User: The target is a glutathione S-transferase C-terminal domain-containing protein from Alphaproteobacteria: KYRRQDWYPTEAPEEAAVVQWLMVAESEIARGPNDARLHDKFGYQIDVAGARAKAGRILEVLEQHLSTRDWLEVGRPTIADIACFPYVALSHEGGVSLEPYRAVRGWVDRIKALPDFTPMPAI

The starting antibody Fv, with its heavy chain (HC) and light chain (LC) each numbered sequentially, is: VH: QVQLQQPGAELVKPGASVKMSCKASGYISIDDAITWVKQRPGQGLEWIGDILLVIGFKNYNEKFKSKATLTVDTSSSTAYMQLRSLTSEDSAVYYCARSLWLFGLLESRIVYWGQGTSVTVSS VL: DIVLTQSPVSLAVSLGQRATISCRASESVSRLGYSYMYWYQQKPGQAPKLLIYRASNLQSGIPARFSGSGSRTDFTLTIHPVEADDVATYYCQQSLYFLITFGGGTKLEIK

Advisor: All structures and binding effects here are computed predictions, not measurements.

User: In which direction does HC Ile55Val/Phe103Ser shift affinity?

Advisor: Downward, by prediction. In the template, which is the starting design, HC Ile55 rests against the target's Pro86, Phe117 and Met120, and HC Phe103 against its Ile79 and Ala83. The mutant cannot be placed reliably, so its contacts are unknown. Both mutations remove nonpolar bulk from hydrophobic sites, and either could be responsible.

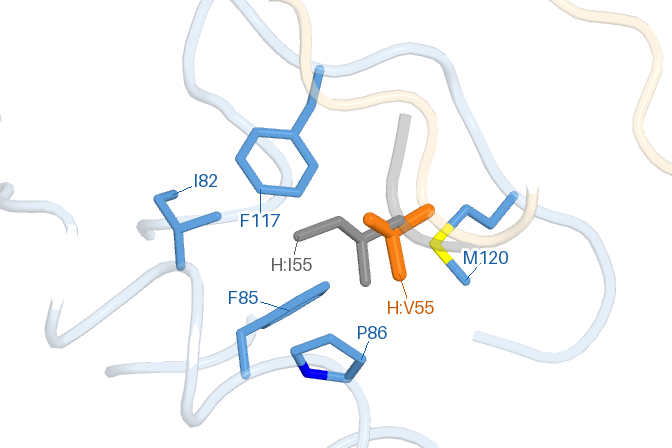
HC Ile55Val near the target's Pro86, Phe117 and Met120, with the old side chain gray, the new one orange and target residues blue. Throughout, dashed lines are the polar contacts of just the one model drawn; the text counts only contacts that most of the models share.

User: Assume HC Phe103His is introduced alone. Is binding predicted to drop?

Advisor: Yes, it's predicted to drop. Again there is no dependable model of the complex. Histidine keeps a ring at this CDR-H3 position, but a smaller, more polar one, which presumably suits the target's Ile79 and Ala83 less well. The template stands.

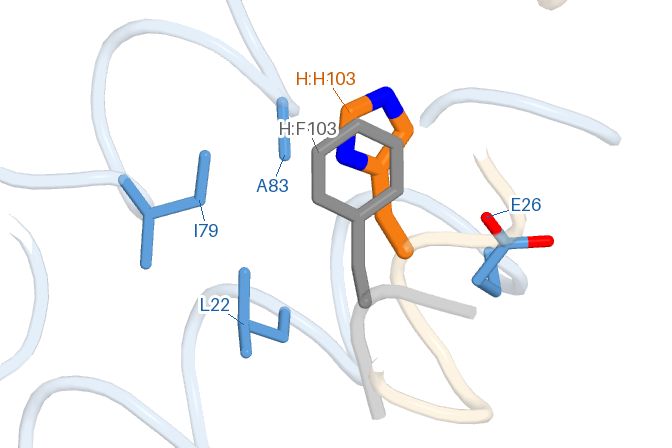
HC Phe103His near the target's Ile79 and Ala83.

User: How would you describe the impact of HC Gly56Tyr/Phe57Ala?

Advisor: Negative, according to the prediction. In the template's CDR-H2, Gly56 hydrogen-bonds backbone to backbone with the target's Thr118, while HC Phe57 covers the target's Trp7, Ile82, Asp116 and Phe117. The mutant's position is too uncertain to read. Added bulk at 56 or the missing ring at 57 might explain the loss, and neither mutation is kept.

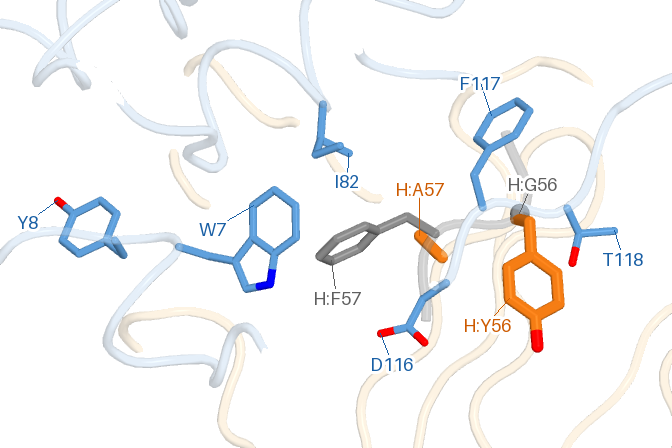
HC Gly56Tyr/Phe57Ala near the target's Trp7, Ile82, Phe117 and Thr118.

User: Is HC Gly104Arg likely to hurt the interaction?

Advisor: No, it's predicted to help. The CDR-H3 glycine only grazes the target's Leu22 and Glu26. Arginine lies against the target's Met23 and Glu26 and forms a salt bridge with the latter. Its long chain and positive tip seem well matched to a nonpolar residue beside an acid. This design becomes the template.

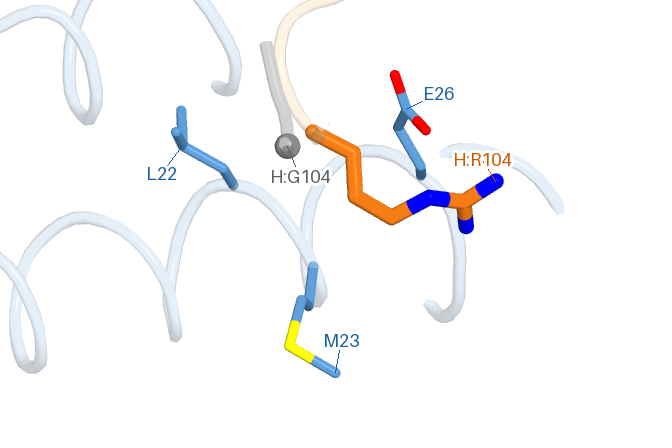
HC Gly104Arg near the target's Leu22, Met23 and Glu26.

User: Predict which way HC Tyr27Ile/Leu106Gly moves affinity.

Advisor: Downward; the computed affinity falls. HC Tyr27 brushes the target's Leu38, whereas isoleucine makes no lasting contact. HC Leu106 sits against the target's Leu22, but glycine only skims its Tyr8. HC Ile55 also loses the target's Phe85. Giving up the leucine pairing is a plausible cause, though the mutations cannot be separated. Both are dropped.

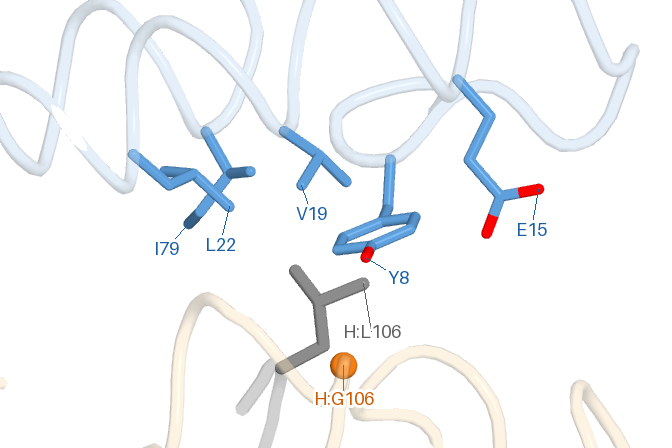
HC Leu106Gly near the target's Tyr8, Val19 and Leu22.

User: With HC Ile55Trp/LC Tyr97Met, is binding predicted to drop?

Advisor: No, it's predicted to rise. HC Trp55 keeps the target's Phe85 and Pro86 and trades Phe117 and Met120 for Ile82, a nonpolar setting that should suit a broad ring. In CDR-L3, Met97 keeps the target's Tyr8 and exchanges Thr10 for Arg4.

Elsewhere, HC Val72, HC Leu106 and LC Arg31 pick up the target's Met120, Tyr8 and Thr10, respectively. HC Phe57 loses the target's Phe117, HC Trp101 loses its Ile79, and the HC Arg104 salt bridge disappears. Neither mutation can take sole credit, and both enter the template.

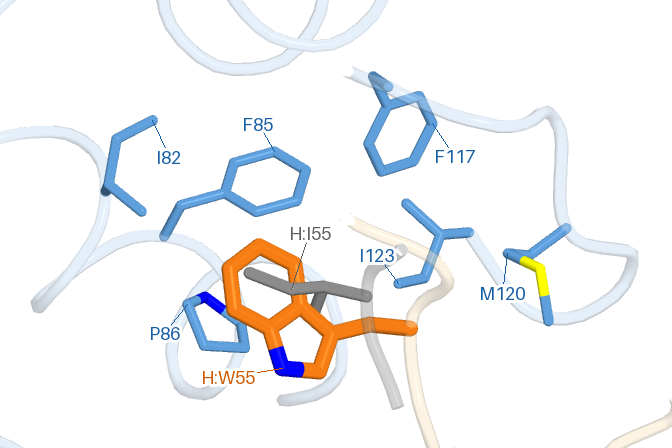
HC Ile55Trp near the target's Ile82, Phe85, Pro86 and Phe117.

User: What is the impact of HC Ile28Thr?

Advisor: Negative, as modelled. Neither isoleucine nor threonine at this CDR-H1 position touches the target consistently, so the contacts don't explain the result. The template keeps isoleucine.

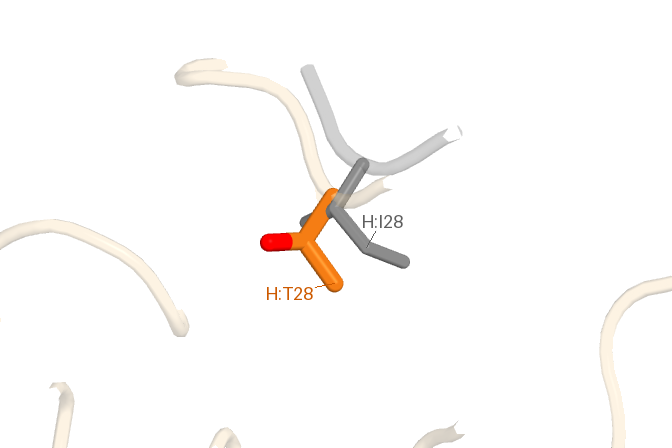
HC Ile28Thr, with no target residue near enough to draw.

User: Does HC Gly56Val hurt the interaction?

Advisor: Yes, the predicted loss is large. Glycine's backbone hydrogen bonds with the target's Thr118 give way to simple packing by valine. HC Lys58 also stops packing against the target's Asp116, HC Val72 loses its Met120, and LC Arg31 loses its Thr10. Having no side chain probably lets glycine bring the two backbones together, which also fits the earlier design with tyrosine here. Glycine stays.

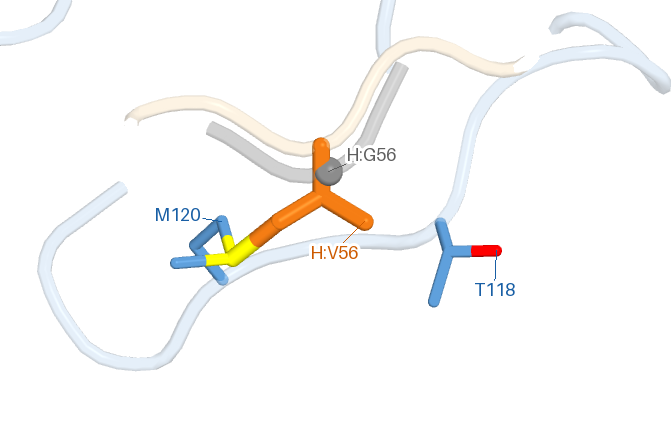
HC Gly56Val near the target's Thr118 and Met120.

User: Which way does affinity go with HC Trp55Ile/Phe103His?

Advisor: Sharply downward, by prediction. HC Ile55 regains the target's Phe117 and Met120 but gives up Ile82. HC His103 keeps the target's Ile79 and Ala83, yet also lets go of Ile82. HC Gly56 loses a hydrogen bond to the target's Thr118, and other contacts shift. Stripping both large rings from the target's Ile82 may be the problem, although histidine was already unfavorable alone. The template is unchanged.

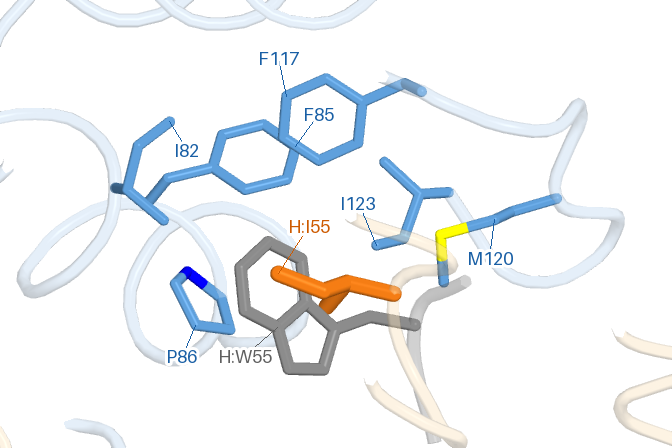
HC Trp55Ile near the target's Ile82, Phe85, Phe117 and Met120.

User: Assume HC Phe57Lys is introduced. Is binding predicted to drop?

Advisor: Yes, it's predicted to drop steeply. Phenylalanine lies against the target's Ile82 and Asp116. Lysine leaves Ile82, touches the target's Trp7 and forms a salt bridge with Asp116. HC Val54 and Trp55 find new contacts, but HC Gly56 and Lys58 lose their backbone pairing with the target's Thr118 and Asp116. The ring apparently holds CDR-H2 in register, and a salt bridge seems a poor substitute. Phenylalanine stays.

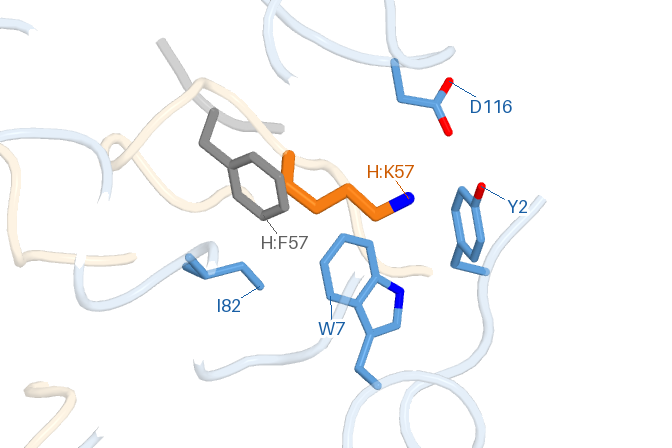
HC Phe57Lys near the target's Trp7, Ile82 and Asp116.

User: How would you describe the impact of LC Leu32Ile?

Advisor: Negligible, in the prediction. This CDR-L1 leucine only lightly touches the target's Tyr8, Glu15 and Val19, and isoleucine just brushes Tyr8. HC Trp55 gains the target's Phe117. A conservative swap at such a loose contact probably has little to disturb, and it is not adopted.

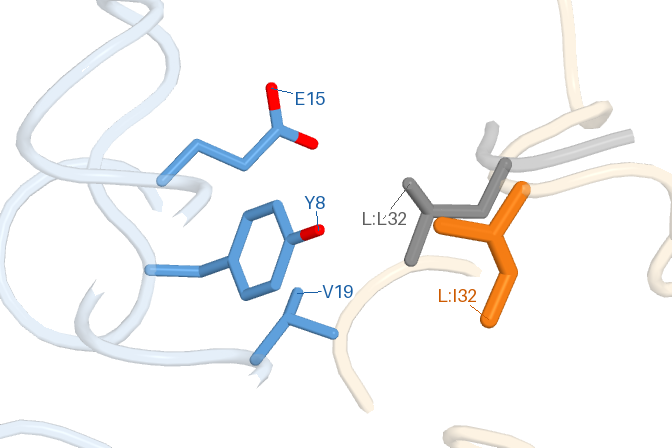
LC Leu32Ile near the target's Tyr8, Glu15 and Val19.

User: Is LC Leu99Asn likely to hurt?

Advisor: No, the interaction is predicted to stay about the same. The CDR-L3 leucine leans on the target's Arg4, which asparagine scarcely reaches. HC Trp55 gains the target's Phe117, while HC Thr74 loses its Met120. Packing against a flexible, charged side chain may be worth little. The template keeps leucine.

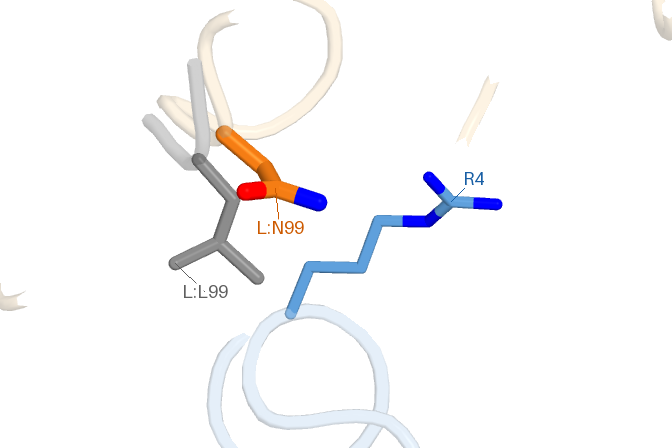
LC Leu99Asn near the target's Arg4.

User: Predict the direction for HC Leu52Phe.

Advisor: Upward; the modelled affinity rises. Neither side chain at this CDR-H2 position makes a persistent target contact, but the salt bridge between HC Arg104 and the target's Glu26 returns. The effect seems indirect, perhaps through support of the binding loops. This design becomes the template.

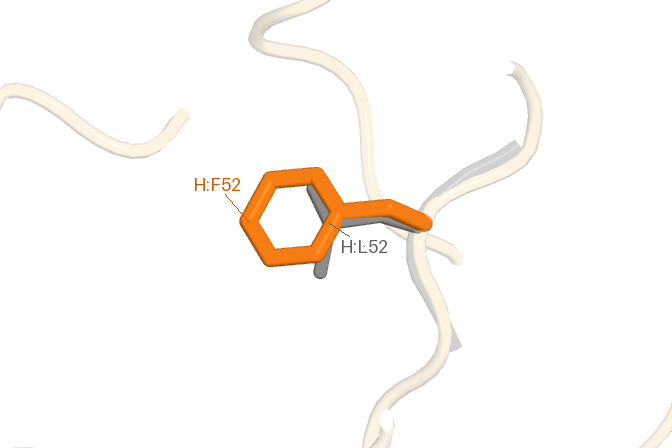
HC Leu52Phe, with no target residue near enough to draw.

User: If HC Phe103His goes into this template, is binding predicted to drop?

Advisor: Yes, the prediction is for weaker binding. Here phenylalanine contacts the target's Ile79, Ile82 and Ala83, and its backbone hydrogen-bonds to the target's Glu26. Histidine retains only Ala83. Together with the earlier histidine and serine designs, this suggests the site needs a large nonpolar side chain. Phenylalanine stays.

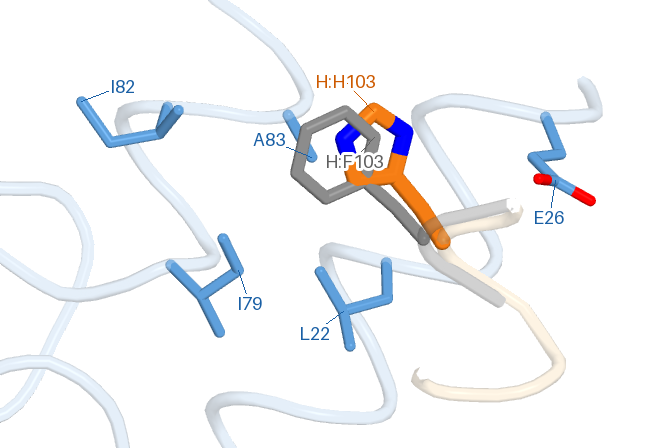
HC Phe103His near the target's Glu26, Ile79, Ile82 and Ala83.

User: And what is the impact of HC Ile28Thr on this template?

Advisor: Negligible, as computed. Once more, neither residue holds a contact with the target. The earlier penalty does not recur, so it may depend on the background or reflect uncertainty in the prediction. The mutation is not kept.

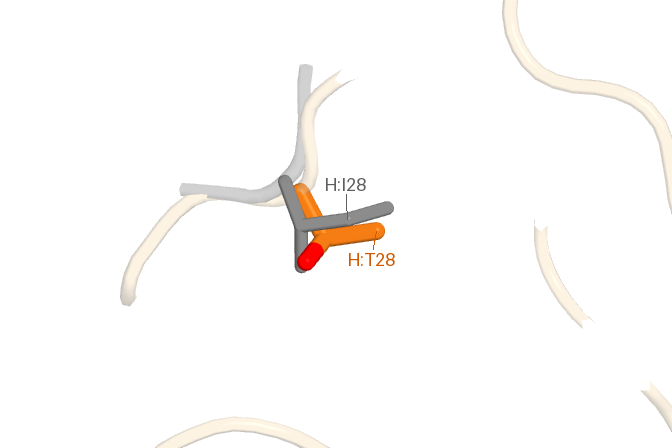
HC Ile28Thr, with no target residue close enough to show.

User: Which design is best overall?

Advisor: The one carrying HC Leu52Phe/Ile55Trp/Gly104Arg and LC Tyr97Met. It is predicted to bind far better than the starting design, with a confidently modelled interface.

Its sequence is: VH: QVQLQQPGAELVKPGASVKMSCKASGYISIDDAITWVKQRPGQGLEWIGDIFLVWGFKNYNEKFKSKATLTVDTSSSTAYMQLRSLTSEDSAVYYCARSLWLFRLLESRIVYWGQGTSVTVSS VL: DIVLTQSPVSLAVSLGQRATISCRASESVSRLGYSYMYWYQQKPGQAPKLLIYRASNLQSGIPARFSGSGSRTDFTLTIHPVEADDVATYYCQQSLMFLITFGGGTKLEIK

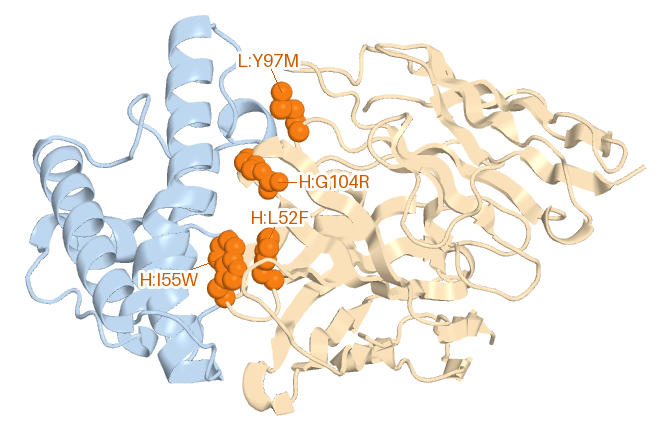
The final complex, with the target pale blue, the binder pale orange and side chains that differ from the start as orange spheres.

User: What does this target want from a binder?

Advisor: The predictions favor large nonpolar side chains around the target's Ile82. HC Trp55, Phe57 and Phe103 converge there and between them also cover the target's Ile79, Ala83, Phe85, Pro86 and Phe117. Beside that patch, they favor glycine at HC 56, so that it and HC Lys58 can pair with the backbone of the target's Thr118 and Asp116. They also favor a long positive side chain at HC 104, facing the target's Glu26, and phenylalanine at HC 52 as apparent indirect support.

Further contacts were never varied alone: HC Ile30 with the target's Pro86, Tyr87 and Leu90, HC Leu106 with its Tyr8 and Leu22, LC Met97 with its Tyr8, and LC Arg31 in a salt bridge with its Glu15. LC 32 and 99 appear to tolerate the swaps tried.

The predictions argue against a side chain at HC 56, and against small or polar replacements for the rings at HC 57 and 103, even when the replacement offers a new salt bridge.